# Antibody substitutions against acyl carrier protein

Target, acyl carrier protein: MAATQEEIVEGLAEIVNEIAGIPTEDVQLDKSFTDDLDVDSLSMVEVVVAAEERFDVKIPDEDVKNLKTVGDAADYILKHQA

Starting Fv, numbered sequentially along each chain: VH: QVQLVQSGAEVKKPGASVKVSCKASGYTFTDYRINWMRQAPGQGLEWMGWINNKNGRTTYADKFQGRVTFTLDTSISTAYMELSRLRSDDTAVYYCARSESEDFGHWLDYWGQGTLVTVSS VL: DVVMTQSPLSLPVTLGQPASISCRSSQSLDEEILRENLHWYLQKPGQSPQLLIYLLSKRFSGVPDRFSGSGSGTDFTLKISRVEAEDVGVYYCMQSFTSPHTFGQGTKLEIK

Predicted structure:
């Protein structure tokens, strides 16, 4: 199931809102999960699990720590969906 | 040369408030979070919460929600913790410490010297 | 809240001998990002706590290589290969993967 970048960002915003309570309009490509959105490590694990299921991708544990911004996560999902 | 200098000891009565300052130097203040901990006499460390120095957003441990307020004055690189409706079991040494803002690890690399707050009737 | 449980709470050690301090979390830290949020501090007598080990196993600047950290799942360990007199104090583990951040109850290391 191949999503566009726009669909991925919208989906990530919904996921972050559900898990961390952050308004969806705040979840933008240049925003840092920890610095801008205050997503902690436990919440980030939950976000990743939800994103894997929603976008049918795998995000190995060792790659999660490199997804610092919403843009990093969107780029990863774009690259690994297929 | 990273340094966090806290305000001096305080003696308070039950029901009062206390405001502790934490002045930072030797680094870019807005790149870090300021965390607040306390340590009752003979006891362990307790995290009270933190403030993001970049945007002022706060997180309070549930135990302190409604009694504690963290604030900043970025023009003088200073963080403040105010604890209200003091009780005798709030007697403790209060510490500030910084943590990296961009990393998920949030380790506490530099600590203030501590501020003893004594609450007695 | 995630509870961090240290053992032993009191650790008398002979100078030059190894020491080991255990820290157990009430929640499993199976993911690498979660177990990296495990840090160790030393509070020497009369002083503020100081960082020893961060991100599970990384030594902070100026910390001797006789200190090492490891662990997985719920079980984490700080080891001192050869205890020196300046190592006396109370050791705390801390988790930072979720709010509230929590410390272990402390392990008091003493020279016997």
């Amino acid at each position: 199931m191949a999503a566009t970048q726009e669909e991925i960002v919208e989906g990530l915003a919904e996921i972050v809102n559900e898990i961390a309570g952050i308004p969806t309009e705040d979840v933008q490509l240049d925003k840092s999960f920890t610095d801008d959105l205050d997503v902690d490590s436990l919440s980030m694990v939950e976000v990743v699990v939800a994103a894997e299921e929603r976008f049918d991708v795998k995000i190995p544990d060792e790659d999660v720590k490199n997804l610092k911004t919403v843009g990093d996560a969107a780029d990863y999902i774009l690259k690994h969906q297929a | 040369q990273v340094q966090l200098v806290q305000s001096g000891a305080e003696v308070k009565k039950p029901g009062a408030s206390v405001k502790v300052s934490c002045k930072a130097s030797g680094y870019t203040f807005t790149d870090y979070r300021i965390n607040w901990m306390r340590q009752a006499p003979g006891q362990g460390l307790e995290w009270m919460g933190w403030i993001n120095n970049k945007n002022g957003r706060t997180t309070y441990a549930d135990k302190f929600q409604g009694r504690v307020t963290f604030t900043l004055d970025t023009s003088i690189s200073t963080a403040y913790m105010e604890l209200s409706r003091l009780r005798s079991d709030d007697t403790a040494v209060y510490y500030c410490a910084r943590s990296e803002s961009e990393d998920f690890g949030h380790w506490l690399d530099y600590w203030g010297q501590g501020t003893l707050v004594t609450v007695s009737s | 809240d995630v509870v961090m449980t240290q053992s032993p709470l009191s650790l008398p050690v002979t100078l030059g001998q190894p020491a080991s301090i255990s820290c157990r979390s009430s929640q499993s830290l199976d993911e690498e990002i979660l177990r990296e949020n495990l840090h160790w501090y030393l509070q020497k007598p009369g002083q503020s706590p100081q960082l020893l080990i961060y991100l599970l196993s990384k030594r902070f600047s100026g910390v001797p290589d006789r200190f090492s950290g490891s662990g997985s799942g719920t079980d984490f360990t700080l080891k001192i290969s050869r205890v020196e007199a300046e190592d006396v104090g109370v050791y705390y583990c801390m988790q930072s993967f979720t709010s509230p951040h929590t410390f272990g109850q402390g392990t008091k290391l003493e020279i016997k």

All structures and binding effects were computed, and none was tested experimentally.

## VH N52I, VH R57V and VL D30K

This set amounted to a large downgrade in predicted binding. In the starting parent, VH Asn52 and Arg57 hydrogen-bonded to the backbone of target Asp35 and Asp36, respectively, and the arginine formed a salt bridge with target Asp38. VL Asp30 had no stable contact. The variant could not be placed reliably, but its hydrophobic VH side chains could not have supplied those polar bonds.

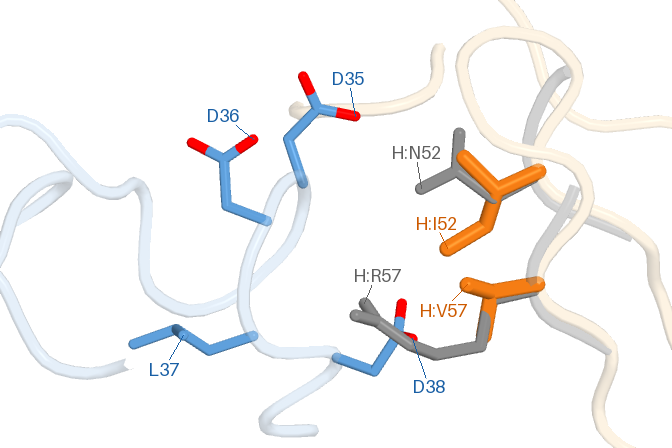
VH R57V and N52I overlaid on the parent's pose (old side chains gray, new orange), with target Asp35, Asp36 and Asp38 (blue). Only one of the repeated predictions is pictured each time, with dashes for its possible hydrogen bonds; the text goes by what most predictions agree on, which may be fewer bonds.

## VL E36L, S99N and H101Y

This variant was expected to bind more strongly than the parent, and replaced it. VL Leu36 gave up the glutamate's salt bridge to target Lys65. VL position 99 still only grazed target Asp40, and VL position 101 remained without a steady contact. The benefit may have been indirect: VH Trp50 and His106 now lay against target Asp38 and Thr34, respectively, and VL Ile33 gained a backbone hydrogen bond to target Ser41.

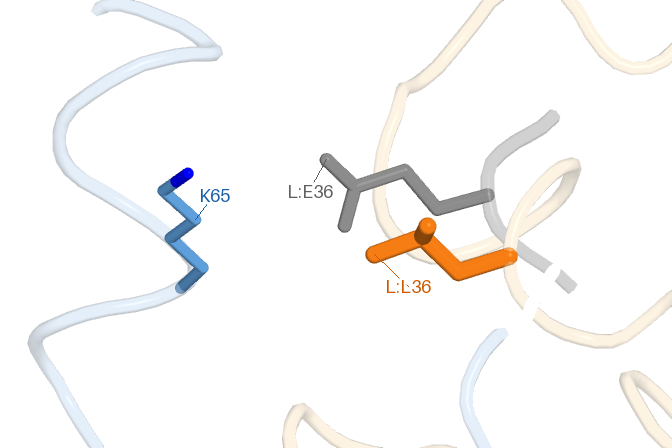
VL E36L beside target Lys65.

## VH N55H and VL T98M

These substitutions probably made little difference to predicted binding, and the parent was kept. Like asparagine, VH His55 hydrogen-bonded to target Asp38 and the Asp36 backbone. Like threonine, VL Met98 rested against target Leu42. Both replacements thus preserved the local contacts, although a few shifted elsewhere.

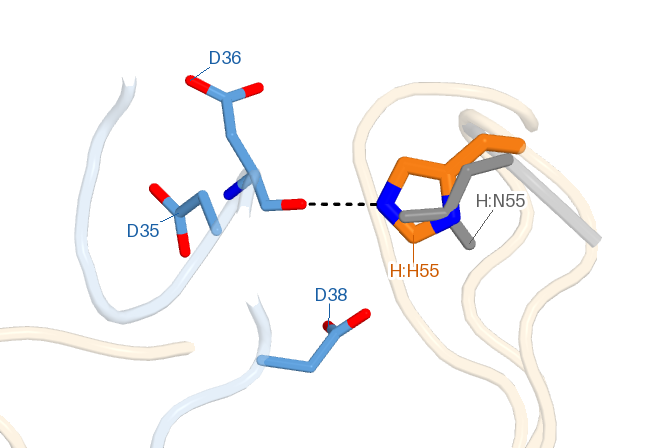
VH N55H with target Asp35, Asp36 and Asp38.

## VH N55K, VH F104W and VL L34S

This binder was predicted to fall far short of the parent. VH Trp104 kept the phenylalanine's contacts with target Met44 and Lys65 and also reached Phe33, Thr34 and Leu67. However, VH Lys55 lost the hydrogen bonds to target Asp36 and Asp38, and the small, polar VL Ser34 lost the leucine's packing against target Ser41, Leu42 and Val45. These losses may have outweighed the larger ring's reach.

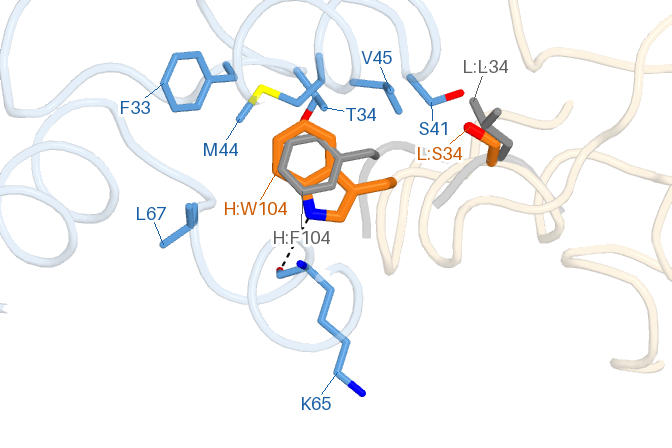
VH F104W and VL L34S among target Phe33, Ser41, Met44, Val45 and Lys65.

## VH R33S and VL E32D

The pair was a steep downgrade in modelled binding. VH Arg33 had bonded to the target's Thr34 backbone and paired with its Asp38, while VL Glu32 had paired with target Lys65. No dependable pose emerged. Serine removed the first charge, and the shorter aspartate may have misplaced the second.

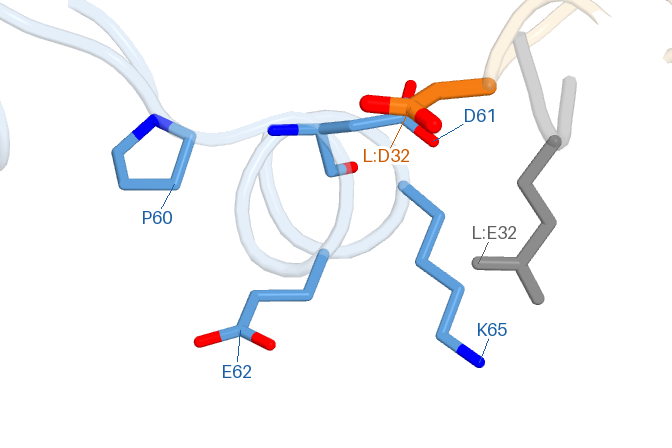
VL E32D overlaid on the parent's pose, near target Asp61 and Lys65.

## VH R33H, VH F104V and VL N99Y

Binding was expected to be weaker than the parent's. VH His33 offered target Asp38 a hydrogen bond and packing in place of a salt bridge, and VH Arg57 lost its own bridge there. VH Val104 contacted target Thr34 and Ser41 instead of Met44 and Lys65. New hydrogen bonds from VL Tyr99 to target Asp38 and Asp40 apparently did not compensate.

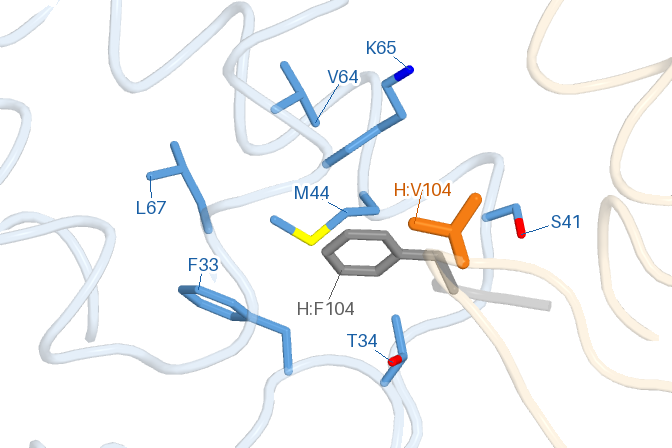
VH F104V with target Thr34, Ser41, Met44 and Lys65.

## VH N55D, VL I33R and VL N99H

These substitutions probably impaired binding severely, according to the prediction. VH Asn55 had hydrogen-bonded to target Asp36 and Asp38, VL Ile33 had nestled against target Met44, Val45 and Val64, and VL Asn99 had scarcely reached the target. The new pose was uncertain, but an acid among acids and a charge on a hydrophobic patch were both plausible liabilities.

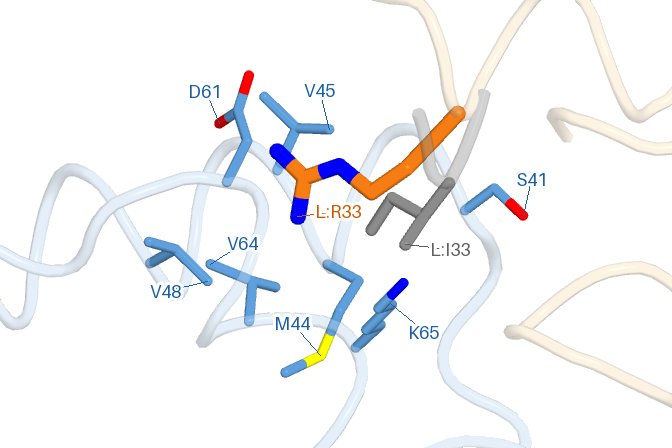
VL I33R among target Ser41, Met44, Val45 and Val64.

## VH R33G, N52P and S101G

This binder greatly underperformed the parent in the prediction. The original VH residues had all formed hydrogen bonds: Arg33 to target Thr34, Asn52 to target Asp35 and Asp38, and Ser101 to target Asp35. Glycine and proline lack polar side chains and may also have altered the loops, though no trustworthy pose was available to show this.

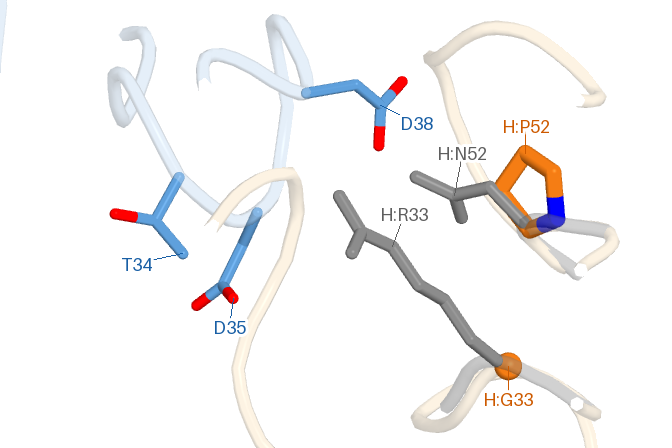
VH N52P and R33G overlaid on the parent's pose, with target Thr34, Asp35 and Asp38.

## VH H106Y and VL F97T

The pair was a large upgrade to predicted binding and was carried forward. VH His106 had only rested on target Thr34. The longer tyrosine also lay against target Asp40 and hydrogen-bonded to the backbone of Thr34 and Val39. VL Thr97 kept the phenylalanine's main-chain bonds to target Ser41 and Leu42. The contacts suggested a contribution from tyrosine, but neither substitution was tested alone.

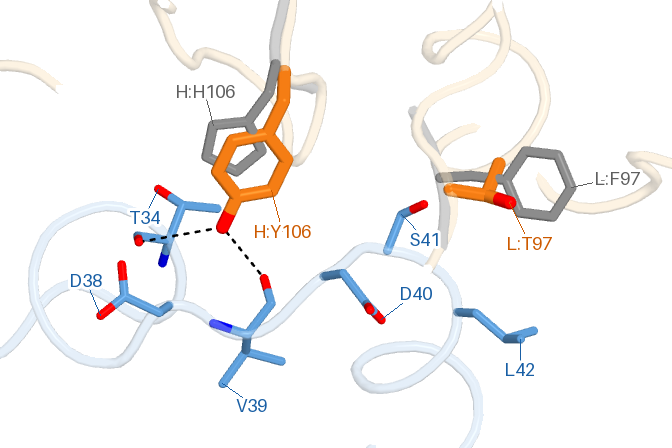
VL F97T and VH H106Y with target Thr34, Val39, Asp40, Ser41 and Leu42.

## VH F104N, VL D30E and VL E31R

Much weaker binding than the new parent's was expected. VH Phe104 had spanned target Phe33, Thr34, Met44, Lys65 and Leu67. Asparagine hydrogen-bonded to target Thr34 but packed only against Ser41 and Met44, plausibly a poor trade on a largely nonpolar surface. VL Arg31 still met target Val45, and VL position 30 remained unengaged.

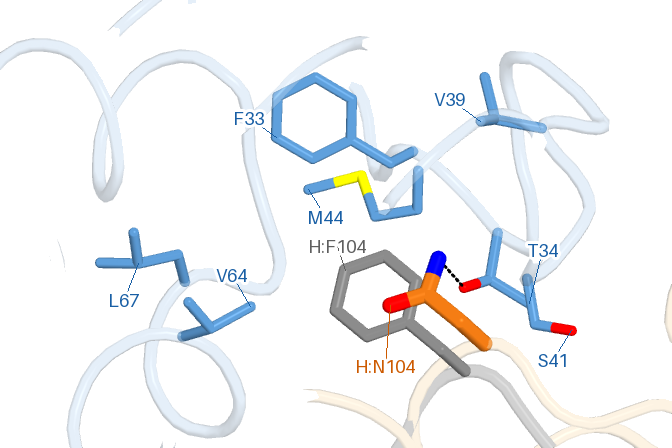
VH F104N among target Phe33, Thr34, Ser41, Met44 and Leu67.

## VH R57N, VL E31A and VL E32G

These substitutions probably did great harm to binding, as modelled. VH Asn57 lost the arginine's salt bridges to target Asp26 and Asp38, VL Ala31 hardly reached target Val45, and VL Gly32 lost contact with target Asp61 and Lys65. Shortening these side chains removed charge pairs from both chains, a likely cause of the decline.

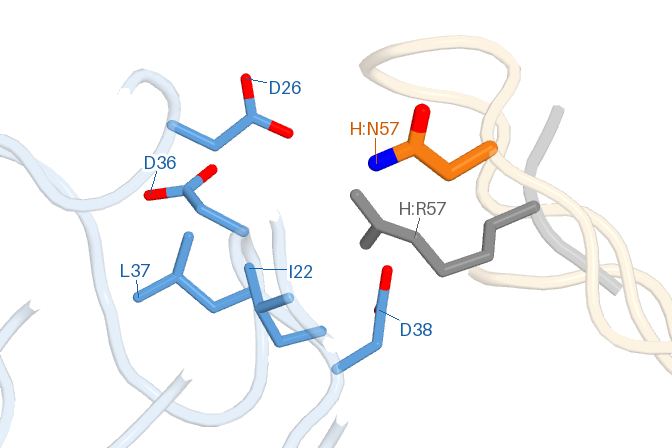
VH R57N with target Ile22, Asp26, Asp36 and Asp38.

## VH Y106H and VL E31D

This binder was computed to trail the parent by a wide margin. Restoring VH His106 preserved packing against target Thr34 but removed the hydrogen bonds to the target backbone. VL Asp31 left target Val45 and sat near target Asp61, where like charges may have repelled.

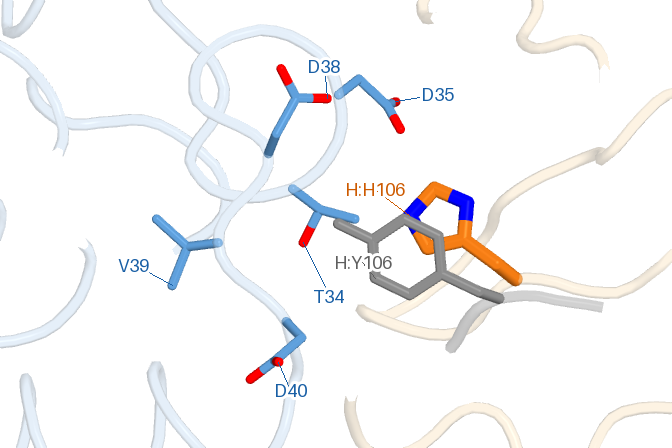
VH Y106H beside target Thr34, Val39 and Asp40.

## VH K54H and VL L34T

The pair represented a major downgrade in predicted binding. VH His54, probably mostly uncharged, lost the lysine's salt bridge to target Asp36. VL Thr34 still met target Ser41 and Leu42 but, unlike leucine, did not reach Val45. Either loss could have mattered.

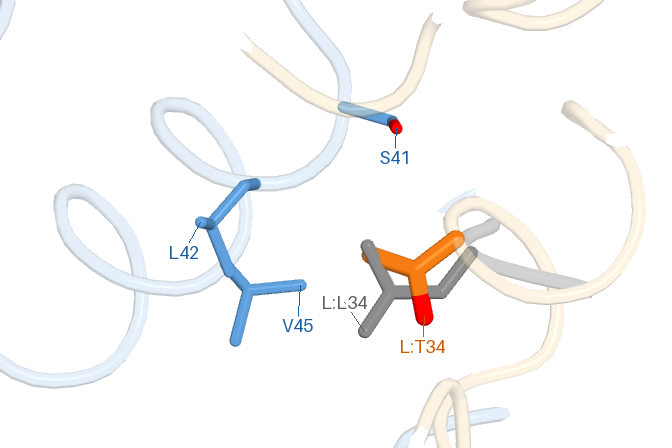
VL L34T with target Ser41, Leu42 and Val45.

## VL E31N and T97R

This variant was expected to bind far more weakly than the parent. VL Asn31 merely brushed target Val45, where glutamate had packed. VL Arg97 added packing against target Leu42 but lost the bond between its backbone and that of target Ser41. VH Asn55 and Arg57 also lost contacts with target Asp38, suggesting a wider disturbance.

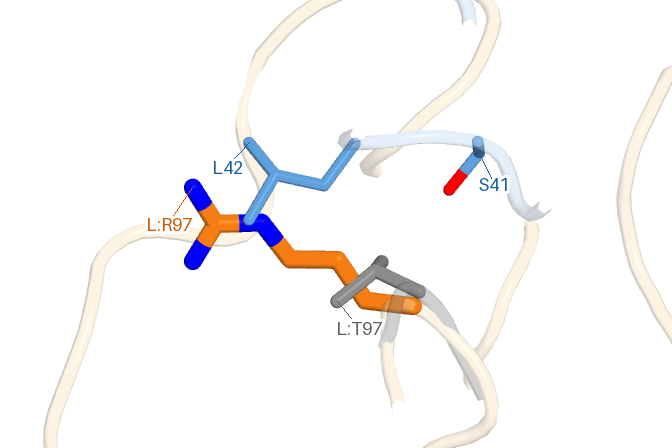
VL T97R beside target Ser41 and Leu42.

## VL E31V and T97N

In the prediction, these substitutions probably weakened binding greatly. VL Val31, although hydrophobic, failed to keep the packing against target Val45. VL Asn97 still hydrogen-bonded to target Ser41, but no longer backbone to backbone. VL Ile33 and Thr98 lost bonds to target Ser41 and Asp40, respectively, hinting at a poorer fit of both VL loops.

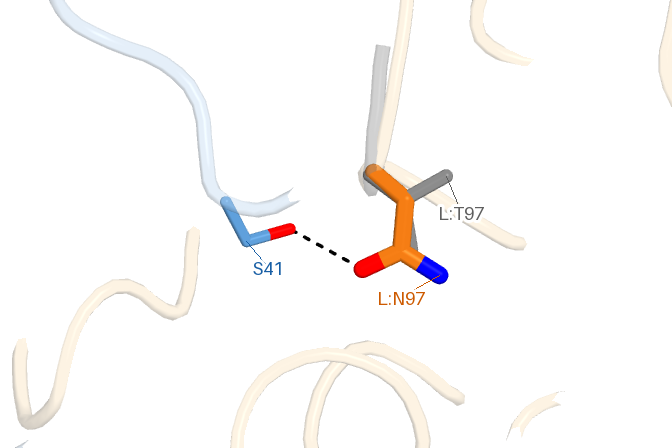
VL T97N beside target Ser41.

## VH Y106L, VL E32Y and VL L34M

This binder was predicted to lag far behind the parent. VH Leu106 had no polar side chain to offer the target backbone, VL Tyr32 had no charge for target Lys65, and VL Met34 reshaped a residue that had fitted against target Leu42 and Val45. Without a reliable pose, these explanations remained conjectural.

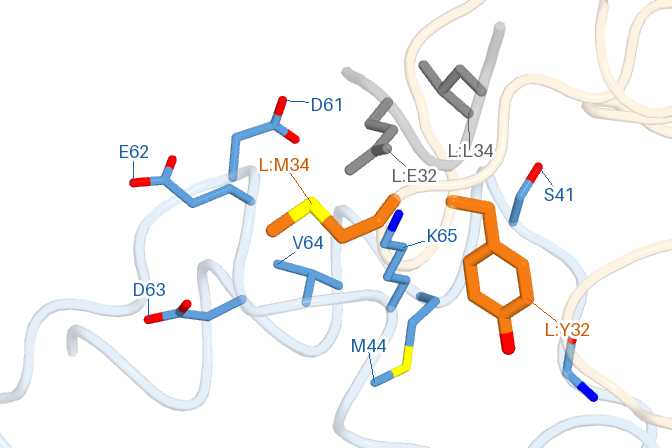
VL E32Y and L34M overlaid on the parent's pose, near target Ser41, Met44, Asp61 and Lys65.

## VH R33T and W50V

The pair counted as a severe downgrade to computed binding. Both original residues had engaged target Asp38, VH Arg33 through a salt bridge and VH Trp50 through packing. The smaller, neutral replacements presumably left that aspartate poorly supported, although the complex could not be modelled with confidence.

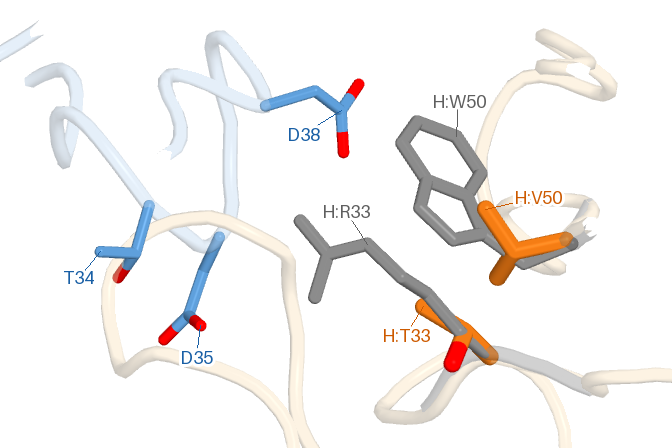
VH R33T and W50V overlaid on the parent's pose, with target Thr34, Asp35 and Asp38.

## VH Y106H, VL E32Q and VL N37T

Expected binding was far weaker than the parent's. VH His106 again lacked the tyrosine's bonds to target Thr34 and Val39. Neutral VL Gln32 lost the salt bridge to target Lys65, and VL Thr37 lost the hydrogen bond to target Ser41. Any relief of repulsion near target Asp61 was evidently insufficient.

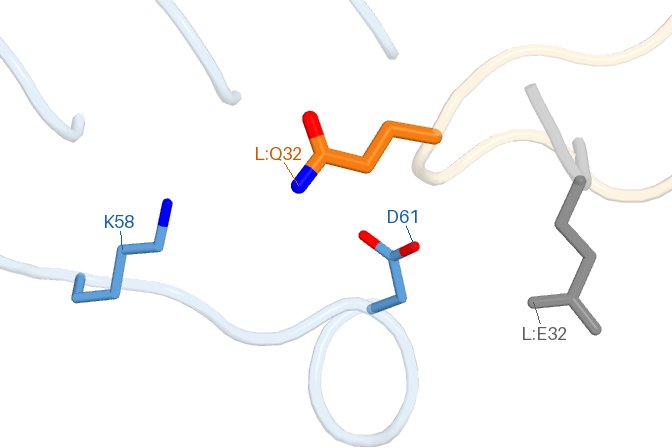
VL E32Q near target Lys58 and Asp61, with the parent overlaid on the variant's pose.

## The resulting design

The best design combined VH H106Y with VL E36L, F97T, S99N and H101Y. It had a confidently modelled interface and was predicted to bind far better than the start.

Final sequence: VH: QVQLVQSGAEVKKPGASVKVSCKASGYTFTDYRINWMRQAPGQGLEWMGWINNKNGRTTYADKFQGRVTFTLDTSISTAYMELSRLRSDDTAVYYCARSESEDFGYWLDYWGQGTLVTVSS VL: DVVMTQSPLSLPVTLGQPASISCRSSQSLDEEILRLNLHWYLQKPGQSPQLLIYLLSKRFSGVPDRFSGSGSGTDFTLKISRVEAEDVGVYYCMQSTTNPYTFGQGTKLEIK

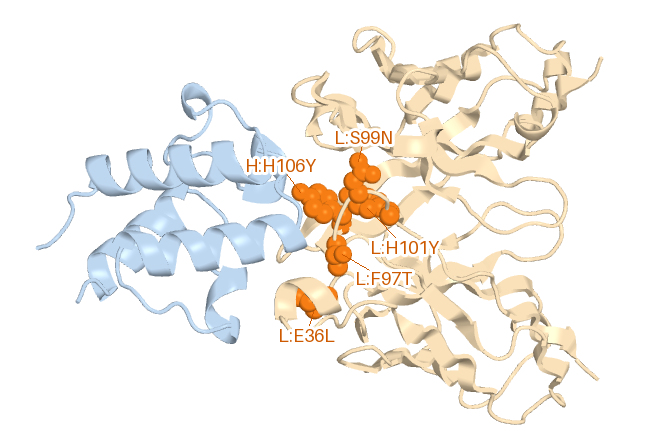
The final complex, with the target pale blue, the binder pale orange and side chains that differ from the start as orange spheres.

## What the target favored

Against the target's acidic Asp35, Asp36 and Asp38, the predictions favored positive charges and hydrogen-bond donors: VH Arg33, Lys54 and Arg57, supported by Asn52, Asn55 and Ser101, with Trp50 packed alongside. Histidine appeared acceptable at VH position 55. Aromatic residues suited the neighboring surface, with VH Phe104 covering the patch around target Met44 and VH Tyr106 bonding to the target backbone.

In VL, the favored arrangement placed hydrophobic Ile33 and Leu34, together with Glu31, against target Val45 and its surroundings. VL Glu32 paired with target Lys65, while VL Asn37 and the VL Thr97 backbone held target Ser41. The salt bridge from VL Glu36 was dispensable.

The predictions disfavored variants that removed the VH positive charges, shrank the packing residues or made them polar, or disturbed the bonds to target Ser41. Because every variant combined substitutions, these preferences were better supported as patterns than as rules for any single position.